The target is the C2 domain of mouse double C2-like domain-containing protein gamma.

Target sequence: ERGRILLSLCYSSERGGLLVGVLRCVHLAPMDANGYSDPFVRLFLHPSSGKKSKYKTSVRRKTLNPEFNEEFFYAGHREELAQKALLVSVWDYDLGTADDFIGGVQLSGRASGERLRHWRECLGHCDHRLELWH

Starting nanobody, numbered sequentially along the chain: QLQLVESGGGLVQAGGSLRLSCTASGFGAWAGWFRQGPGKEREFVASIKASSGRTYYADSVKGRFTISRDNAKNTLYLQMNSLKSEDTAVYYCATPLDDTDFFQFDPLYDYWGKGTRVTVSS

In silico complex, binder last:
């Protein structure tokens, strides 16, 4: 019943960095009385190091089960990136008022369970794409 | 150095209420509450933005908990109503150095209190 997000991680040896795919969400909480949301996802690879550290997906309108299928890239050595945390925050876009927070997930070496496994597996091996629900 | 001190924790029966306080020498752009239950990771509870007064809550507490702030007293509050056994945790007050859109994540918070224990009995 809780909202979930499908994320893809792969360290690309050819490109020298981490590929992060925001594929889709399911069962997002509605943010208004009409039962709809206009979701988008914000990404932050914390801490920043002078390289691009933040990304946003496009907004998907009128859905609690958005399909984004967008991929983002964080340049850096595998060992350096492994020390960071990937912060993933889902928001409801609202024209004319501030966006609302829906939920979030942290993937890092300090996490536990599937969030730790996803992070460790993908930064422990080059060119090994793994897609997991969170 | 910036100091945060929580108080107001204790033992309470399910369905009851408690009000937590956090006194500080100062707060940054956000002031927030996190909690850590037995055997669990620390999790976001609520946060308030200083400039606008906007509040955000974890889904698990929405409608039951209210975060508020008294700027004159440099004090942050968490009113907890309709308490459940799942709310048993050590509650922490925290504030970041910098403004952020990622206020629900503990790595963005630089200053932390030592916590106050809340136990909800059935």
């Amino acid at each position: 019943e809780r909202g979930r997000i499908l994320l893809s991680l792969c360290y690309s040896s050819e490109r020298g960095g981490l590929l992060v795919g925001v594929l889709r969400c399911v069962h997002l909480a509605p943010m208004d009385a009409n039962g709809y949301s206009d979701p988008f996802v914000r990404l932050f690879l914390h801490p920043s190091s002078g390289k691009k550290s933040k990304y946003k997906t496009s907004v998907r309108r009128k859905t609690l089960n958005p399909e984004f299928n967008e991929e983002f890239f964080y340049a850096g050595h595998r060992e350096e990136l492994a020390q960071k945390a990937l912060l993933v925050s889902v928001w409801d876009y609202d024209l004319g008022t501030a966006d609302d927070f829906i939920g979030g997930v942290q993937l890092s070496g300090r996490a536990s369970g599937e969030r730790l496994r996803h992070w460790r597996e993908c930064l422990g091996h080059c060119d090994h794409r793994l897609e997991l629900w969170h | 150095q910036l100091q945060l001190v929580e108080s107001g924790g204790g033992l309470v029966q399910a369905g009851g209420s408690l009000r937590l306080s956090c006194t500080a020498s100062g707060f940054g752009a956000w002031a927030g509450w996190f909690r850590q239950g037995p055997g669990k990771e620390r999790e976001f509870v609520a946060s308030i933005k200083a400039s606008s007064g906007r509040t955000y809550y974890a889904d698990s507490v929405k409608g039951r908990f209210t975060i508020s702030r008294d700027n004159a007293k440099n004090t942050l509050y968490l009113q907890m109503n309709s308490l459940k056994s799942e709310d048993t945790a050590v509650y922490y007050c925290a504030t970041p150095l910098d403004d952020t859109d990622f206020f629900q994540f503990d790595p963005l918070y630089d200053y932390w209190g030592k916590g106050t224990r809340v136990t909800v009995s059935s």

All structures here are computer models, and every effect on binding is predicted from them rather than measured.

## Mutant 1: F105I

F105I is predicted to be a large loss for binding. In the starting design, the binder's Phe105 lies against target strand residues Leu87, Val88, Gly104, Val105 and Gln106. With isoleucine, the model finds no reliable placement for the nanobody. Both side chains are hydrophobic, so this patch probably needs the broad, flat ring.

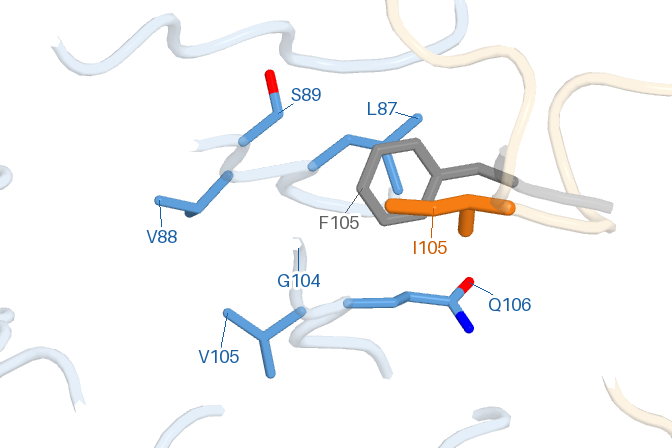
F105I beside target Leu87, Val88, Gly104, Val105 and Gln106, with the old side chain in gray, the new one in orange and target residues in blue. In every panel, a dashed line is a polar contact in that particular model; the discussion ignores those that don't recur across predictions.

## Mutant 2: Q104A

The Q104A mutant outperforms the starting design in predicted binding. The binder's Gln104 hydrogen-bonds to target Ser89 and touches target Phe101. Alanine gives up the hydrogen bond but keeps the other contact, and the binder's Phe44 now reaches target Phe101 too. A smaller side chain may let the surfaces settle closer together. Q104A is carried forward.

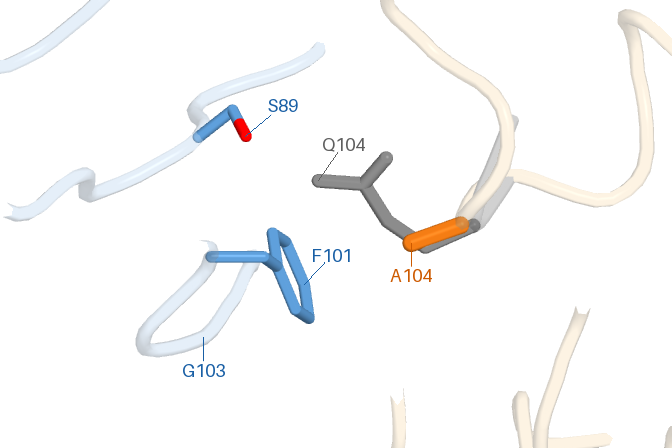
Q104A with target Ser89, Phe101 and Gly103.

## Mutant 3: D98K

Introducing D98K is expected to lower binding sharply. The binder's Asp98 has no stable contact with the target, yet reversing its charge leaves the complex without a dependable pose. The contacts don't explain this, and Asp98 stays.

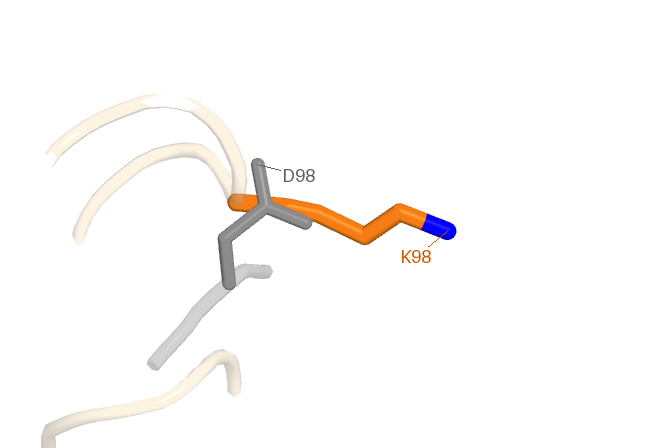
D98K, with no target residue near enough to show.

## Mutant 4: A50L and L108I

The binder with A50L and L108I should bind far less avidly than the best design so far. Beforehand, its Ala50 makes no lasting target contact, while its Leu108 rests on target His46. Afterward, the nanobody cannot be placed with confidence. Either mutation could be responsible, and neither is kept.

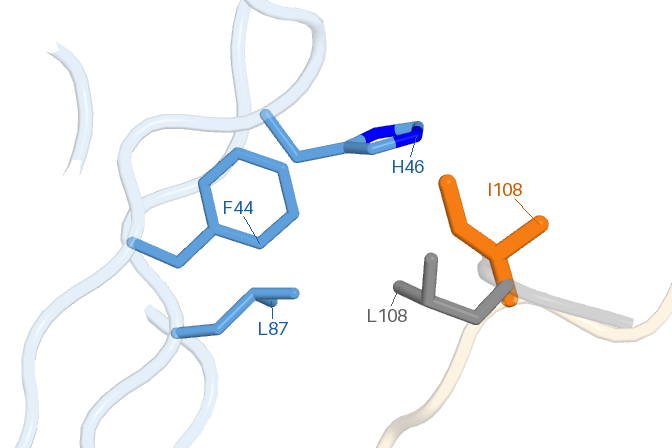
L108I, overlaid on the earlier design's pose, near target Phe44, His46 and Leu87.

## Mutant 5: A50K and P107I

The predicted consequence of A50K with P107I is stronger binding. The binder's Pro107 touches target Gln106, whereas Ile107 leans on target His46 and Leu87, and the neighboring binder Leu108 also picks up Leu87. Position 50 has no steady target contact as either residue. Added hydrophobic packing is a plausible cause, though the two mutations are not tested separately. Both join Q104A in the best design so far.

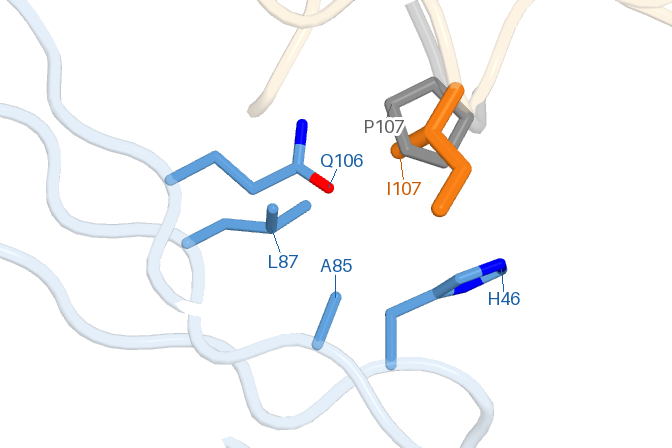
P107I among target His46, Ala85, Leu87 and Gln106.

## Mutant 6: F105E

F105E is a heavy loss for modelled binding. The binder's Phe105 ring now covers target Leu87, Ser89, Gly104, Val105 and Gln106, and with glutamate no convincing complex forms. Burying a charge against this largely nonpolar patch is likely to be costly, so phenylalanine stays.

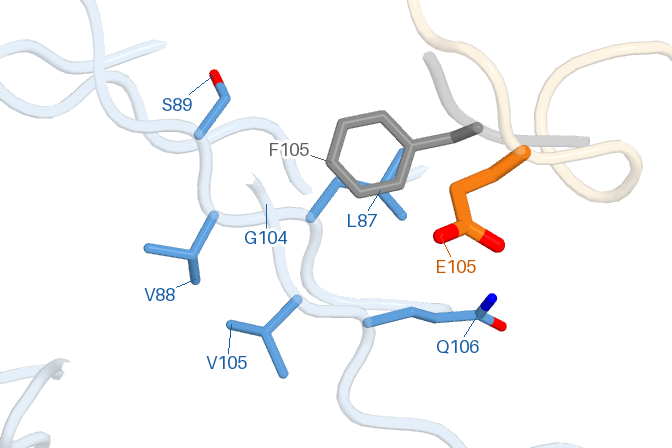
F105E facing target Leu87, Ser89, Gly104, Val105 and Gln106.

## Mutant 7: F103Y

In predicted binding, the F103Y mutant falls far short of the best design so far. The binder's Phe103 nestles against two target aromatics, Trp91 and Phe101. Tyrosine holds neither contact, and the binder's Phe102 loses target Leu87 as well. The only addition is a hydroxyl, which suggests that this spot lacks either the room or a hydrogen-bond partner for it.

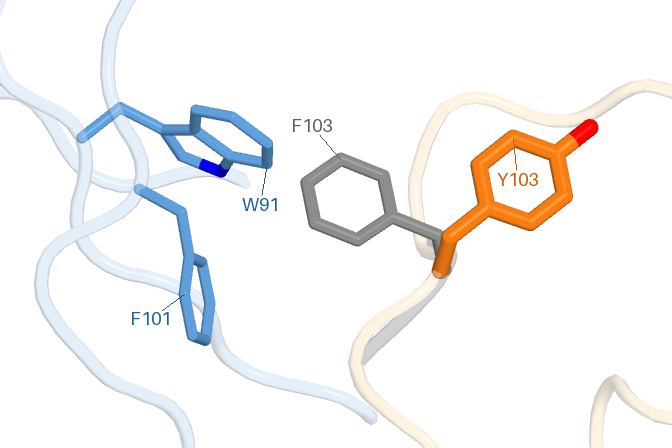
F103Y next to target Trp91 and Phe101.

## Mutant 8: F105V and D106T

Introducing F105V and D106T together is predicted to reduce binding greatly. The binder loses the ring that spans target Leu87 and its neighbors, along with Asp106, which only grazes target Gln106. No reliable pose remains. The earlier mutants at 105 make valine a suspect, but threonine may contribute, and both are dropped.

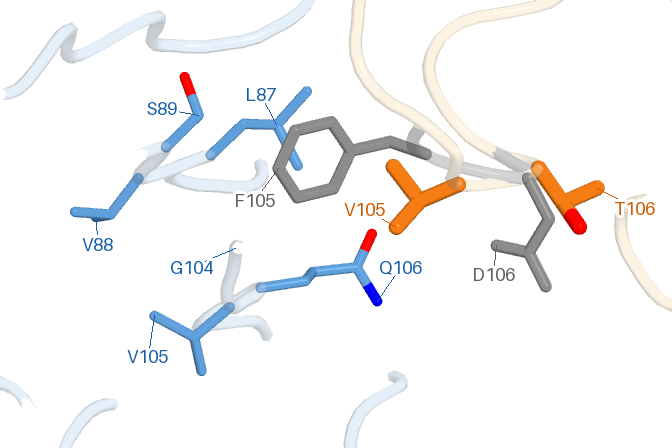
F105V and D106T near target Leu87, Val88, Val105 and Gln106.

## Mutant 9: P96L

With P96L, the binder should hold the target more tightly than the best design so far. Neither proline nor leucine makes a steady target contact here, but the binder's Ile107 gains one with target Gln106. Position 96 sits at the base of the nanobody's long third binding loop, so removing proline's backbone constraint may help that loop seat itself. P96L is carried forward.

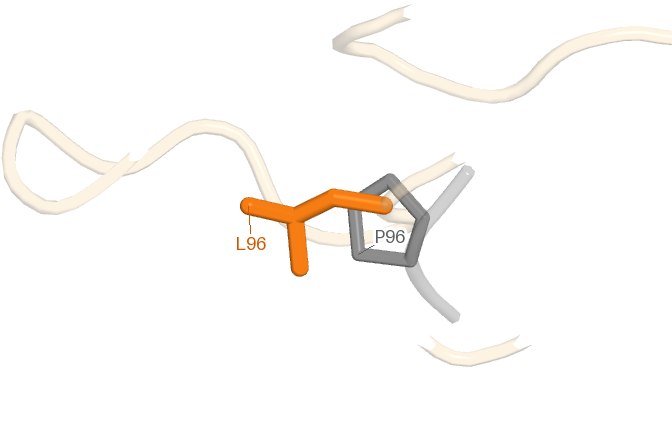
P96L, with no target residue within drawing range.

## Mutant 10: D106F

The computed consequence of D106F is much weaker binding. The binder's Asp106 merely brushes target Gln106, yet phenylalanine leaves the model unsure where the nanobody sits. So light a contact explains little. The ring may be too bulky, or aspartate may help shape the loop. Asp106 is retained.

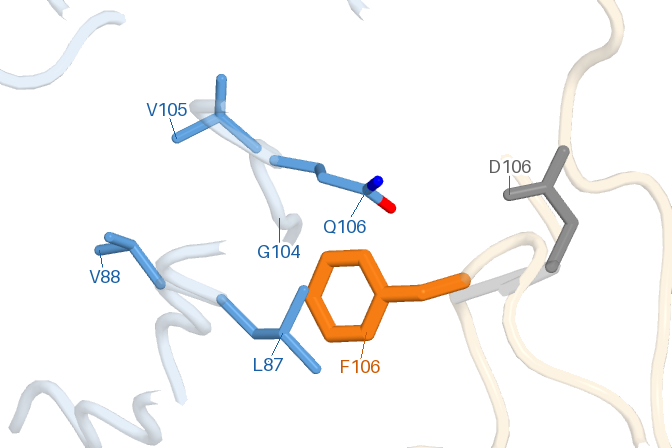
D106F beside target Leu87, Val105 and Gln106.

## Mutant 11: F102L

F102L is a predicted loss for binding. The binder's Phe102 reaches target Arg42, Leu43, Phe44, Lys54, Leu87 and Ser89, of which leucine keeps only Phe44 and Leu87. The effect spreads: binder Phe105 loses target Val88 and Gln106, and binder Leu108 loses target Phe44. Leucine seems too small to fill the site and hold the surrounding loop in place.

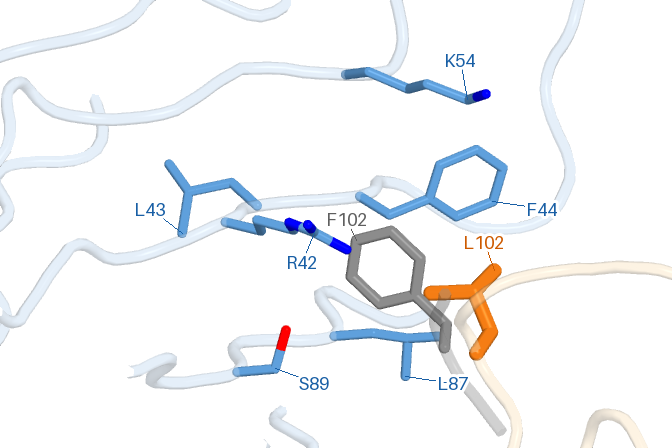
F102L amid target Arg42, Leu43, Phe44, Lys54, Leu87 and Ser89.

## Mutant 12: F102E

The F102E mutant underperforms the best design so far in modelled binding. Glutamate still touches target Phe44 and forms a salt bridge with target Lys54, but the rest of the ring's packing disappears, and binder Phe105 slips off target Gln106. The new charge pair apparently cannot repay that loss, so Phe102 stays.

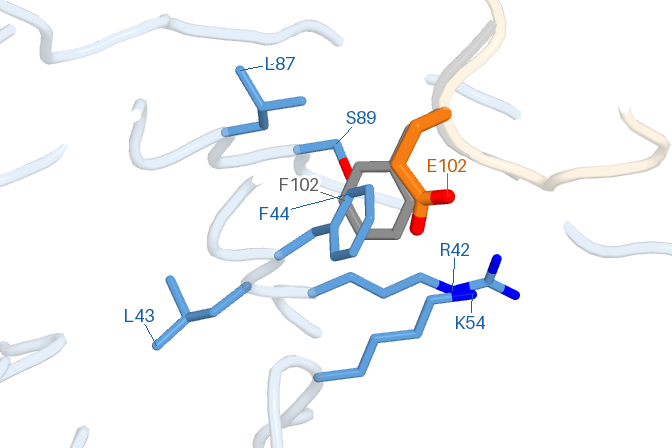
F102E with target Arg42, Phe44, Lys54 and Leu87.

## Mutant 13: A104S and F105L

Introducing A104S with F105L is expected to cut binding severely. In the best design so far, binder Ala104 touches target Phe101, and binder Phe105 spans the target strands carrying Leu87 and Val105. The double mutant has no trustworthy pose and is set aside. This fits a need for the ring at 105, although serine's share cannot be separated out.

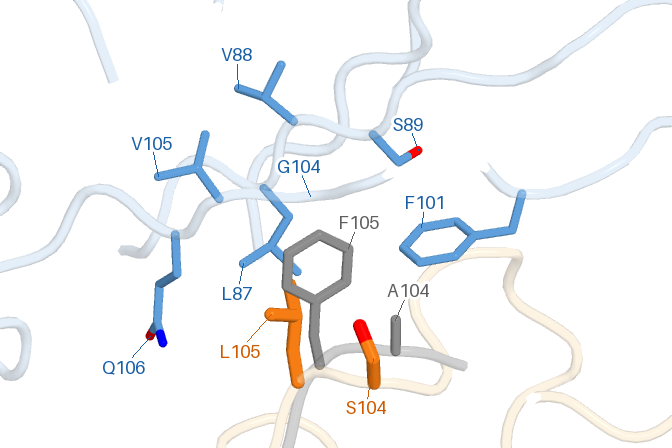
A104S and F105L against target Leu87, Ser89, Phe101 and Val105.

## Mutant 14: F103L

The binder with F103L should bind about as avidly as the best design so far. Leucine keeps target Trp91 and lets go of target Phe101, while binder Tyr56 gains a hydrogen bond to the backbone of target Asp99. These changes may offset each other. Taken with F103Y, this suggests that being nonpolar matters more here than being aromatic. With no clear gain, Phe103 stays.

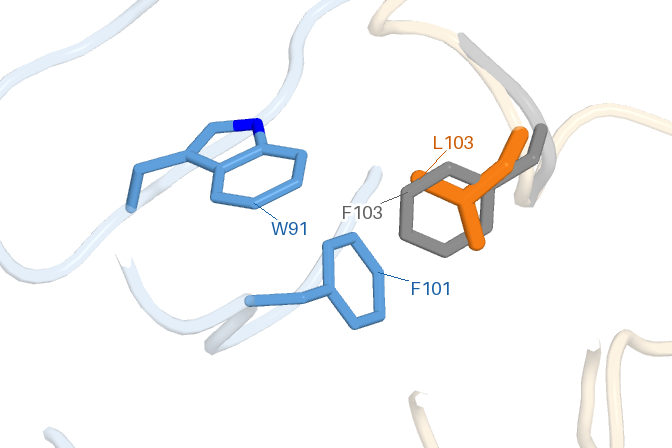
F103L alongside target Trp91 and Phe101.

## Mutant 15: A104K

The predicted result of A104K is greatly weakened binding. Lysine still touches target Phe101, but other contacts open up: binder Phe44 leaves target Phe101, binder Arg54 leaves target Ala98, and binder Tyr56 leaves target Trp91. The long, charged side chain may wedge the surfaces apart, which would fit alanine's earlier advantage over glutamine.

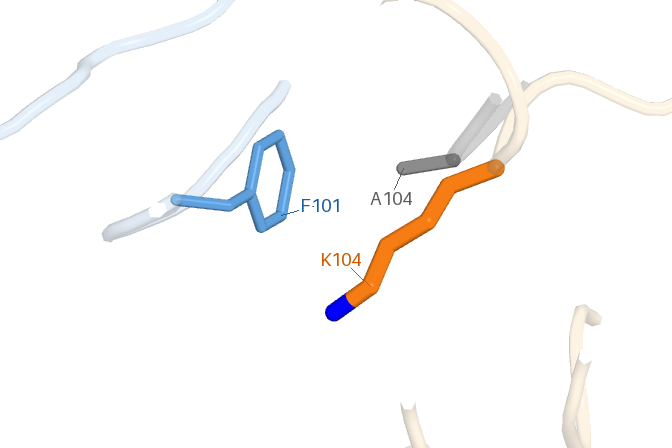
A104K beside target Phe101.

## Mutant 16: R54M

R54M is roughly neutral for predicted binding. The binder's Arg54 rests on Ala98 in a target loop and forms a salt bridge with target Asp100. Methionine loses the bridge and only skims Ala98. That charge pair therefore seems to add little, as is common when water competes for the charges. Arg54 remains.

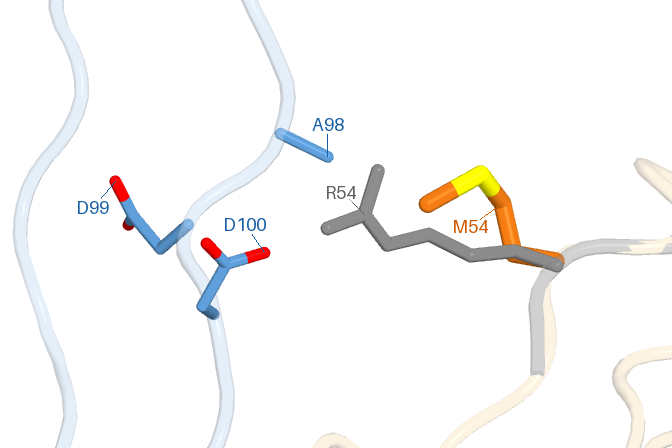
R54M near target Ala98, Asp99 and Asp100.

## Mutant 17: Y56F

The Y56F mutant's computed binding is about level with that of the best design so far. Either ring at binder position 56 lies against target Trp91 and Phe101, so the hydroxyl appears dispensable. The mutation is not adopted.

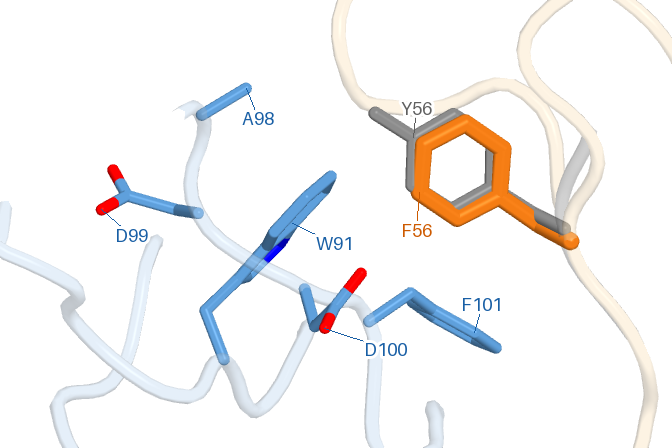
Y56F with target Trp91, Asp99 and Phe101.

## What the predictions favor

The best design overall is mutant 9, which carries A50K, P96L, Q104A and P107I. Its interface is modelled with confidence, and it is predicted to bind far better than the start.

Final sequence: QLQLVESGGGLVQAGGSLRLSCTASGFGAWAGWFRQGPGKEREFVASIKKSSGRTYYADSVKGRFTISRDNAKNTLYLQMNSLKSEDTAVYYCATLLDDTDFFAFDILYDYWGKGTRVTVSS

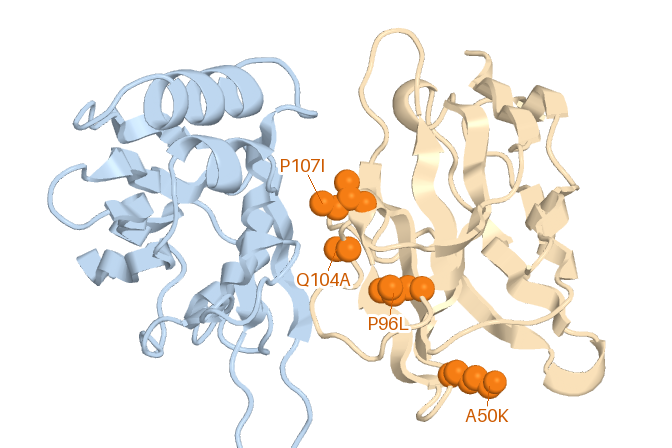
The final complex, with the target in pale blue, the binder in pale orange and the side chains changed by A50K, P96L, Q104A and P107I as orange spheres.

The predictions favor a binder that lays a hydrophobic loop across the target's strands. Phenylalanines at binder positions 102 and 105 appear to anchor it around target Leu87, with Ile107 and Leu108 extending the packing to target His46. Facing target Trp91 and Phe101, the binder does best with a nonpolar residue at 103, a small one such as alanine at 104, and either tyrosine or phenylalanine at 56. At the loop's base, leucine is preferred to proline at 96.

Among the salt bridges, the one from binder Arg54 looks optional. Those from binder Glu41 to target Arg115 and from binder Asp101 to target Arg42 are present in both the starting and final designs, but their worth is untested.

The changes to avoid in the binder are removing the ring at 102 or 105, adding a hydroxyl to the ring at 103, and putting a long side chain at 104. The predictions also favor leaving its Asp98 and Asp106 alone, even though they make little or no contact with the target.